Target, a GrpB family protein from Candidatus Vogelbacteria bacterium RIFOXYD1_FULL_44_32: MITPEQEAWINTLSDRTISIFPYDPKAEELFKVVSDKIHDLLGEDVLVEHSGSTIFGIAGQDEIDVAVVASKAQFADYIPKLETIFGPVRSSYPDRARFEVKEAGKKIDLKIVDVDHPNYREGKIFEDYLKTHPADLEYYKVFKEESDGLTLKEYYRRKIEFTNEILAKAGVQI

Starting minibinder: QDDDDDDAEDADEAAAEAGMKEYFANEAEEIVEENGDLSEEEIAELREEFEDRMIRMASLFDFYL

Structure prediction before any mutation:
Amino acid sequence: MITPEQEAWINTLSDRTISIFPYDPKAEELFKVVSDKIHDLLGEDVLVEHSGSTIFGIAGQDEIDVAVVASKAQFADYIPKLETIFGPVRSSYPDRARFEVKEAGKKIDLKIVDVDHPNYREGKIFEDYLKTHPADLEYYKVFKEESDGLTLKEYYRRKIEFTNEILAKAGVQI
Amino acid sequence: QDDDDDDAEDADEAAAEAGMKEYFANEAEEIVEENGDLSEEEIAELREEFEDRMIRMASLFDFYL
């Protein structure tokens, strides 16, 4: 259940391997610290979300995923402000921009994302499905725990297959 | 934070972007060959579709999230 273009993307990946680490129970505390800094900077009404495997308390890449959820029109205002406290944008796409942040020695993968883009919606569908389907979450947990030392190609092939299956079960085409 | 890990991630992201641009360029060339001459409007629509697919590809994976 891999599309030809997903296969092509997998083939672009290097030969390096992934490292998987146990869940860090400080994840929620560190998220709140980063979220509070963003709210102090951008206002209390700005939506800041904790995402990625740490929302489930499972193993992952020893980083905490945080998203500033905004409209595309807000990017021109928010991105320069975020850069004043988090450093320069590391990568940018029409629907998101990514920052690499360190908080109390922990890597934070901080993104600003377009709330109206299907990429955001499908990410939320994936997460919400796992929150309500314990058997699928258990599979994802075991997959993460067993992934240490896989090549990026092997890891992402399995992750893409699982993600496609979850989205299909949740009613998302392709 | 390890700066070497950040450099490797940046290189992987750049390679993925370049590789996917080539993949979609080849697909676009095949469409043109199969369908004969396309109008400028049809070419613009094809380019827009492939740009949208590039954006979708970049975001579905942990590597970019």

Every structure and outcome here was computed, and none comes from a binding measurement.

## Trial 1: L65R

L65R left the binder about level by the score with the starting design, which remained the baseline. The terminal Leu65 had no lasting contact with the target. Arginine formed a salt bridge with target Glu63 and backbone hydrogen bonds to Lys144 and Lys159, but it also sat near the positive Lys107, which may have offset the gain.

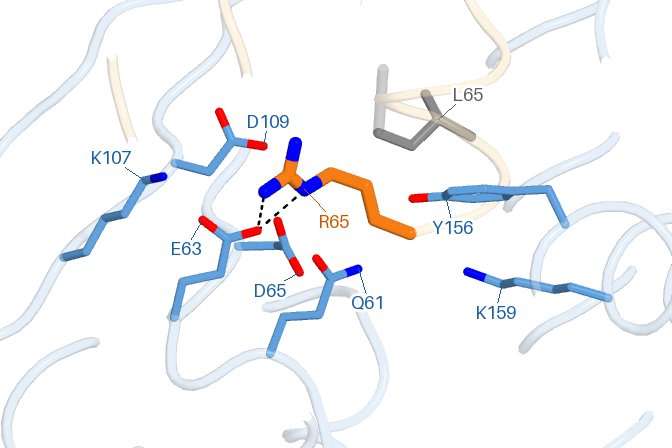
L65R near target Glu63, Lys107 and Lys159, with the old binder laid onto the new pose (old side chain gray, new one orange, target residues blue). Each close-up shows one of several predicted models, with close polar atoms joined by dashes; the text goes by what most predictions agree on, which may be fewer bonds.

## Trial 2: Q1R and D62N

Q1R with D62N made no real difference to predicted binding. Position 1 stayed out of the interface with either residue. In helix 2, Asp62 had no regular partner, whereas Asn62 lay against target Arg96 and made a backbone hydrogen bond to Lys111. Nearby, binder Ile55 and Ser59 each lost some packing.

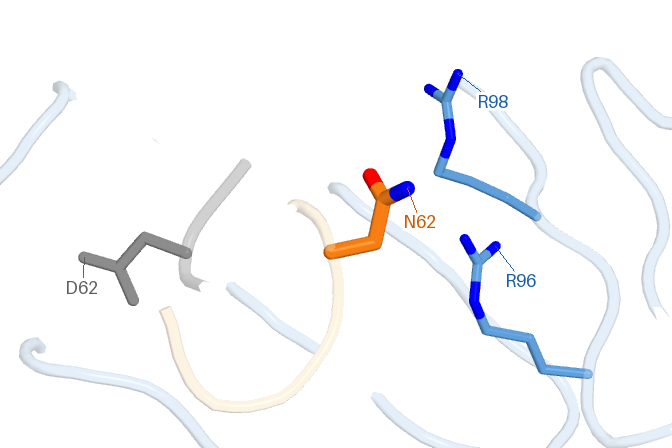
D62N beside target Arg96 and Arg98, with the old binder superposed on the new pose.

## Trial 3: E9D and L65M

The pair E9D and L65M roughly tied with the baseline by the score. Shortening the acid at position 9 in helix 1 preserved both its salt bridge to target Lys107 and its unfavorable proximity to Glu100. Met65 found packing against target Gln61 and Tyr156, while binder Ala8, Ile55 and Arg56 gave up contacts.

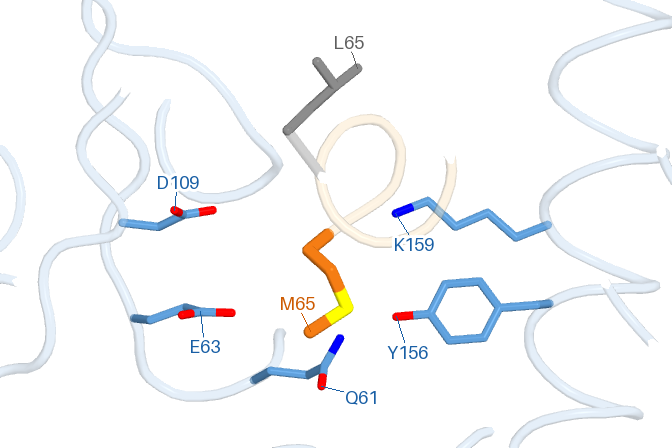
L65M near target Gln61 and Tyr156, with the old binder overlaid on the new pose.

## Trial 4: I55Y

With I55Y, the design was predicted to bind about as well as before. Ile55, in helix 2, had rested on target Pro94 and Asp95 and made a backbone hydrogen bond to Asn119. Tyrosine kept Pro94 and traded the others for Tyr93. Its ring suited that aromatic and proline surface, but the exchange was apparently even.

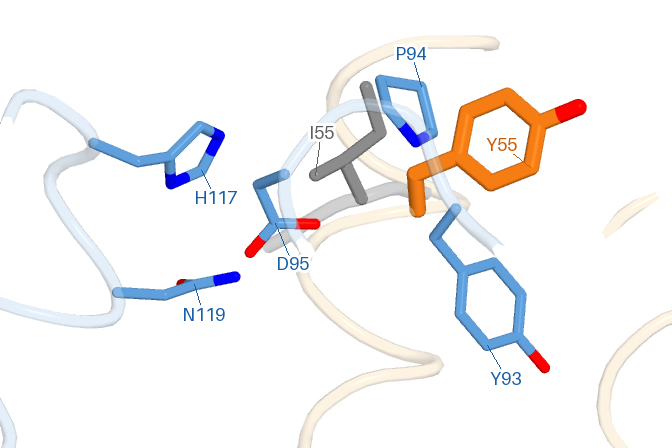
I55Y with target Tyr93, Pro94, Asp95 and Asn119.

## Trial 5: D10N and R56E

D10N plus R56E was far inferior by the score. Neutralizing Asp10 reduced its salt bridge with target Arg90 to a hydrogen bond. Arg56 had touched target Pro118, hydrogen-bonded to Asn119 and paired with Glu122, whereas glutamate only leaned on His117, and the binder shifted. Both mutations removed a charge pair, so either could have been responsible.

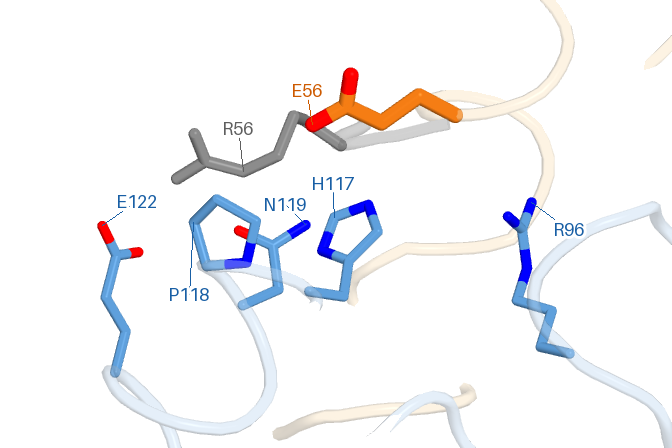
R56E among target His117, Pro118, Asn119 and Glu122.

## Trial 6: E9F and Y64W

Predicted binding hardly moved with E9F and Y64W. Phe9 lay against target Arg98, giving up glutamate's attraction to Lys107 along with its repulsion from Glu100. In the C-terminal loop, Tyr64 had no settled contact, and tryptophan reached target Ser51, Tyr120, Gly123 and Glu127. The added contact brought no net benefit.

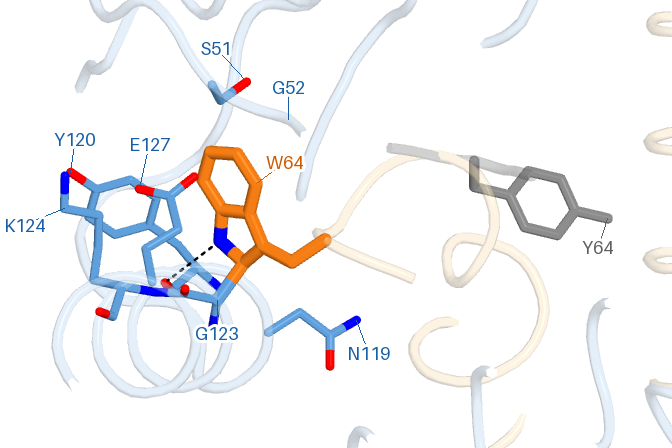
Y64W near target Ser51, Tyr120, Gly123 and Glu127, with the old binder laid onto the new pose.

## Trial 7: F24M and D62Q

The design carrying F24M and D62Q was predicted to bind worse. Phe24, in helix 1, had covered target Glu5, and methionine did not keep that contact. Gln62 picked up target Trp9, but the binder moved and Ile55 came away from Pro94 and Asp95. Losing the ring was a plausible cause, although the two mutations were not separated.

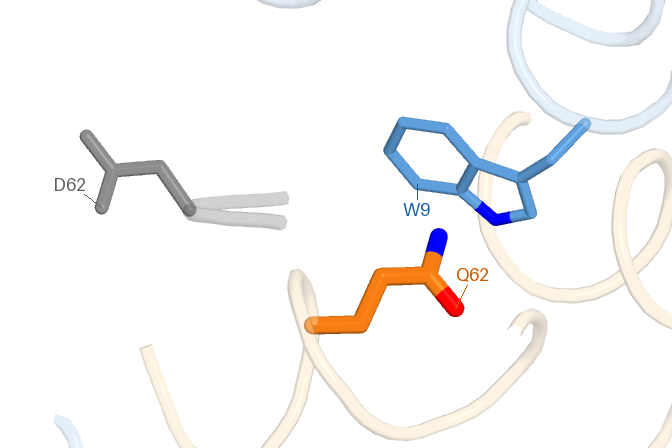
D62Q beside target Trp9, with the old binder superposed on the new pose.

## Trial 8: E17V

E17V was neither superior nor inferior by the score. Glu17, in helix 1, had no persistent partner, and valine placed a small hydrophobic group against target Tyr93. Binder Met57 also gained a backbone hydrogen bond to target Trp9, while Ser59 lost its packing with Asn119. These small changes seemed to balance.

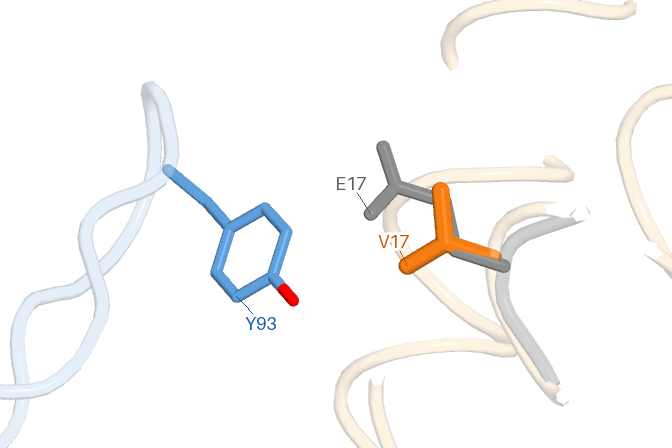
E17V next to target Tyr93.

## Trial 9: E9F

On its own, E9F left predicted binding essentially unchanged. As in trial 6, the ring settled against target Arg98 and the salt bridge to Lys107 disappeared. Glu9 had sat near both a positive and a negative target residue, which may explain why its charge was dispensable.

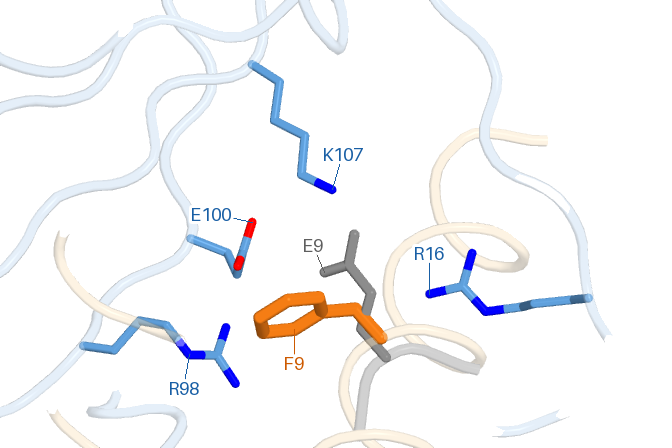
E9F with target Arg98, Glu100 and Lys107.

## Trial 10: D12N

D12N proved inferior by the score. Asp12, in helix 1, had made a hydrogen bond to target Ser14 and a salt bridge to Arg16. Asparagine kept neither and only grazed Ser14 and Leu152. Since the two side chains are nearly the same size, the negative charge was probably what mattered.

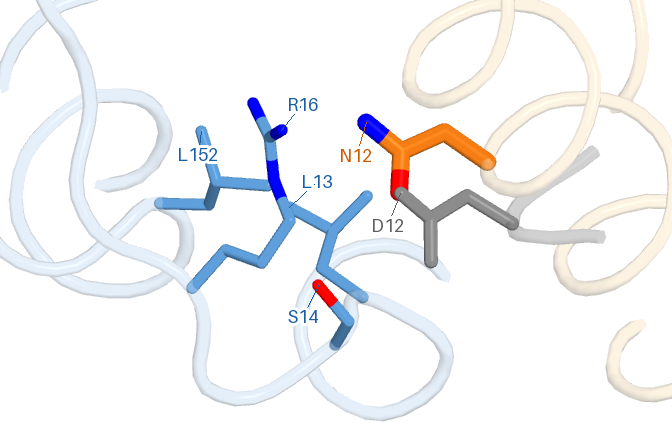
D12N near target Ser14, Arg16 and Leu152.

## Trial 11: A58Q and L60A

Together, A58Q and L60A were predicted to bind much like the baseline. In helix 2, Gln58 retained alanine's packing against target Tyr93 and hydrogen-bonded to it, but lost a backbone hydrogen bond to Arg96. Binder Glu13 meanwhile left Tyr93 for Arg96. Leu60 had no consistent contact to lose, and alanine merely brushed target Asn119.

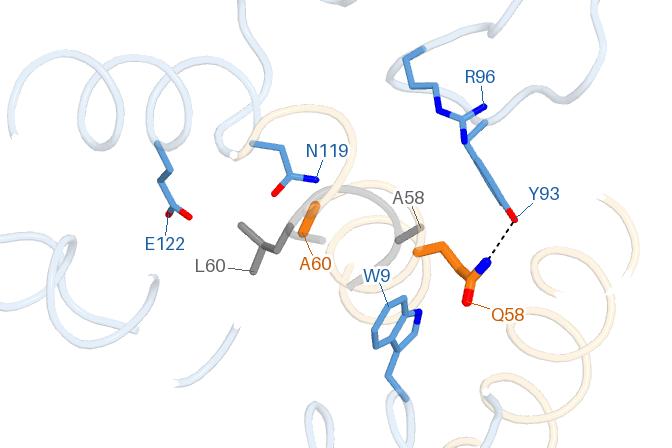
A58Q and L60A with target Tyr93, Arg96 and Asn119.

## Trial 12: M20I and F61I

Combining M20I with F61I gave a design predicted to bind far worse. Met20, in helix 1, had nestled against target Glu5, Ala8 and Trp9, and Phe61, in helix 2, against Trp9 and Tyr156. The variant could not be placed reliably on the target. Shorter, branched isoleucines may have fitted poorly around Trp9, though neither was tested alone.

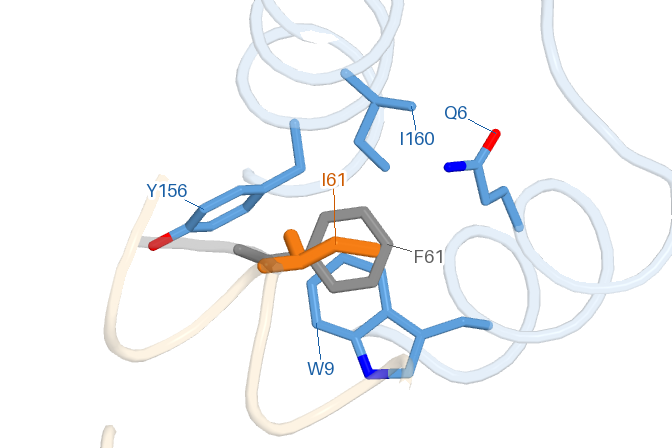
F61I near target Trp9 and Tyr156.

## Trial 13: Y23S and Y64M

By the score, Y23S with Y64M was greatly inferior. Tyr23, in helix 1, had lain across target Glu5 and Ala8, a surface that serine is too small to cover in the same way. The variant had no dependable binding position. Because Tyr64 had been unengaged, suspicion fell on Y23S, but that remained an inference.

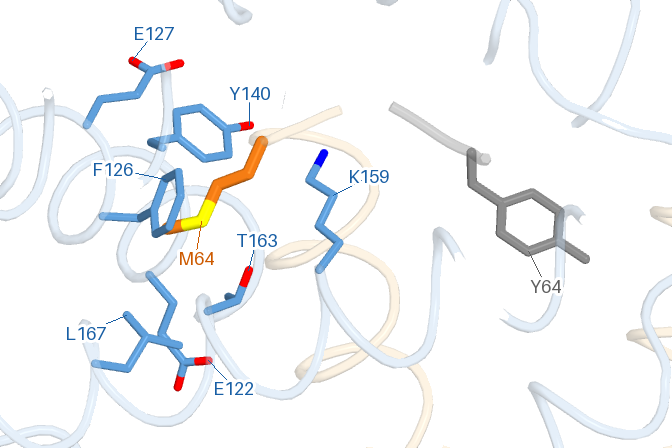
Y64M near target Phe126, Tyr140 and Lys159, with the variant laid onto the earlier design's pose.

## Trial 14: Y64L

Y64L was predicted to bind better and became the new baseline. Where tyrosine had found no stable seat, leucine tucked against target Trp9, Tyr156, Lys159 and Ile160 and made a backbone hydrogen bond to Lys159. Its compact, nonpolar side chain probably suited this largely hydrophobic patch, extending the cluster that binder Met20 and Phe61 formed around Trp9. The larger tryptophan in trial 6 had gone elsewhere.

Contacts also changed in helix 1, where Glu13 switched from target Tyr93 to Arg96 and Glu17 hydrogen-bonded to Tyr93.

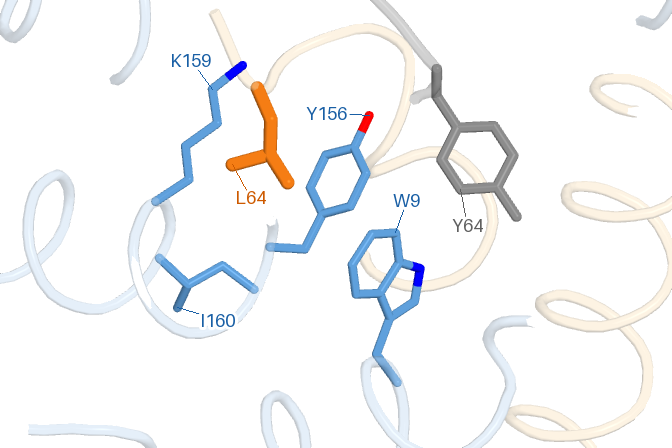
Y64L among target Trp9, Tyr156, Lys159 and Ile160, with the old binder overlaid on the new pose.

## Trial 15: A16S

Adding A16S made the design far inferior by the score to the Y64L baseline. Ala16, in helix 1, had only skimmed target Trp9 and Thr12. Serine hydrogen-bonded to Thr12, but binder Leu64 lost Trp9, and Ala58 and Ser59 lost Tyr93. A hydroxyl beside the hydrophobic cluster may have disturbed it, although the contacts did not fully explain so large a drop.

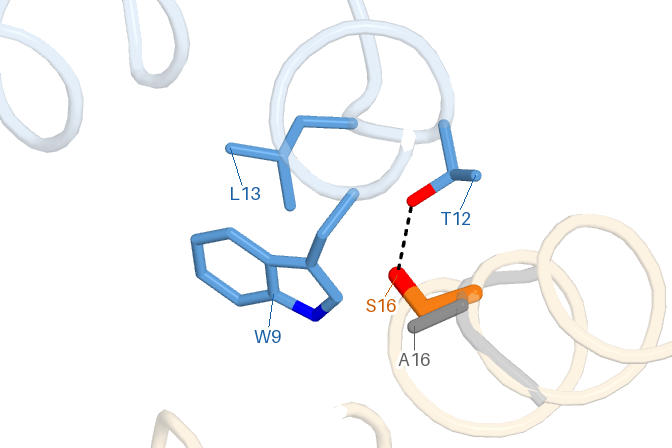
A16S with target Trp9, Thr12 and Leu13.

## Trial 16: I55Y and L65R

I55Y and L65R together were superior by the score, and both joined Y64L in the baseline. Tyr55 covered target Tyr93 and Pro94, as Ile55 had in the Y64L design. Leu65 had by then been touching target Gly52, Phe126 and Glu127. Arginine lay against target Asp65 instead, a reasonable neighbor for a positive side chain, and kept the backbone hydrogen bond to Lys144 while losing those to Tyr140 and Lys159. Binder Arg56 gained a salt bridge to target Asp95, and Phe63 gained packing with Lys111.

Each mutation had been neutral alone in the starting design. The gain might have depended on Leu64 or on the pairing, and neither mutation could be credited individually.

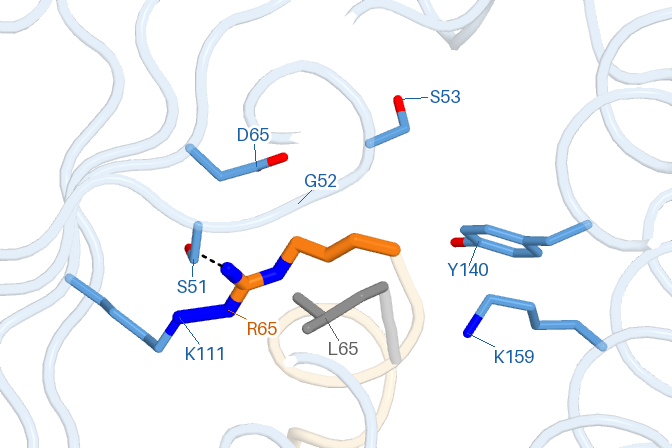
L65R near target Gly52, Asp65, Tyr140 and Lys159.

## Trial 17: E9F and D62I

With E9F and D62I, the binder was predicted to bind worse than the updated baseline. Phe9 again exchanged the salt bridge with target Lys107 for contact with Arg98. Asp62 now had a salt bridge to target Arg96 and a backbone hydrogen bond to Lys111, and isoleucine lost both, simply resting among Arg96, Arg98 and Lys111. Removing an acid from this basic patch was the likelier cause, though E9F had been shown to be neutral only in the starting design.

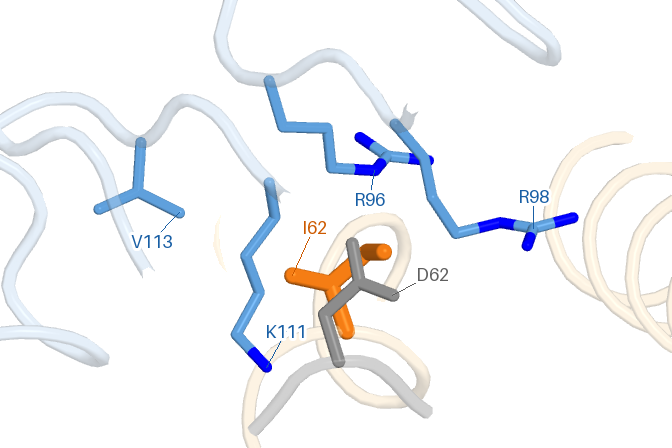
D62I among target Arg96, Arg98 and Lys111.

## Trial 18: M20N

M20N was predicted to bind much worse. Met20 still lay against target Glu5, Ala8 and Trp9, and with asparagine no trustworthy complex emerged. A short polar amide was presumably a poor substitute for a long, flexible hydrophobic chain. This single mutation showed the sensitivity of position 20, consistent with trial 12.

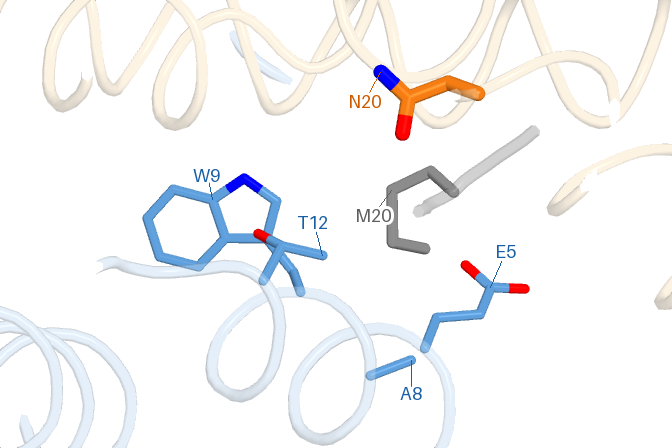
M20N near target Glu5, Ala8 and Trp9, with the variant superposed on the earlier design's pose.

## The final design

The best design came from trial 16 and carried I55Y, Y64L and L65R. It was far superior to the start by the score, and its interface was predicted with confidence.

Final sequence: QDDDDDDAEDADEAAAEAGMKEYFANEAEEIVEENGDLSEEEIAELREEFEDRMYRMASLFDFLR

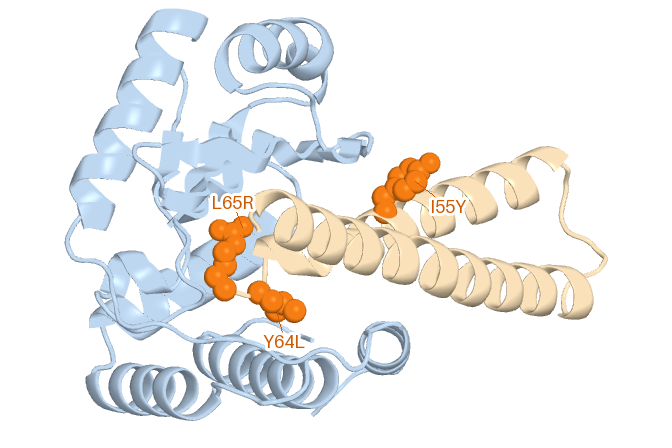
The whole final complex, with the target pale blue, the binder pale orange and the side chains that differ from the start as orange spheres.

## What this target wants

The predictions favored hydrophobic packing around target Trp9, supplied by binder Met20, Met57, Leu60, Phe61 and Leu64, with the last two also reaching Tyr156. Single mutations supported methionine over asparagine at 20, leucine over tyrosine at 64 and alanine over serine at 16. Aromatic rings at 23 and 24, against target Glu5, also looked worth keeping, although that evidence came from paired mutations.

Acidic side chains were favored opposite the target's arginines. The clearest case was binder Asp12 with target Arg16, while Asp10, Glu13 and Asp62 paired with the group formed by Arg90, Arg96 and Arg98. In the best model, binder Arg56 and Arg65 lay by target Asp95 and Asp65, and Tyr55 covered Tyr93 and Pro94. Binder positions 9 and 17 tolerated substitution in the starting design.

The predictions argued against adding polar groups beside the Trp9 cluster, shrinking the side chains that cover it, or removing charges that have a clear partner. Extra contacts alone were often not enough to improve predicted binding.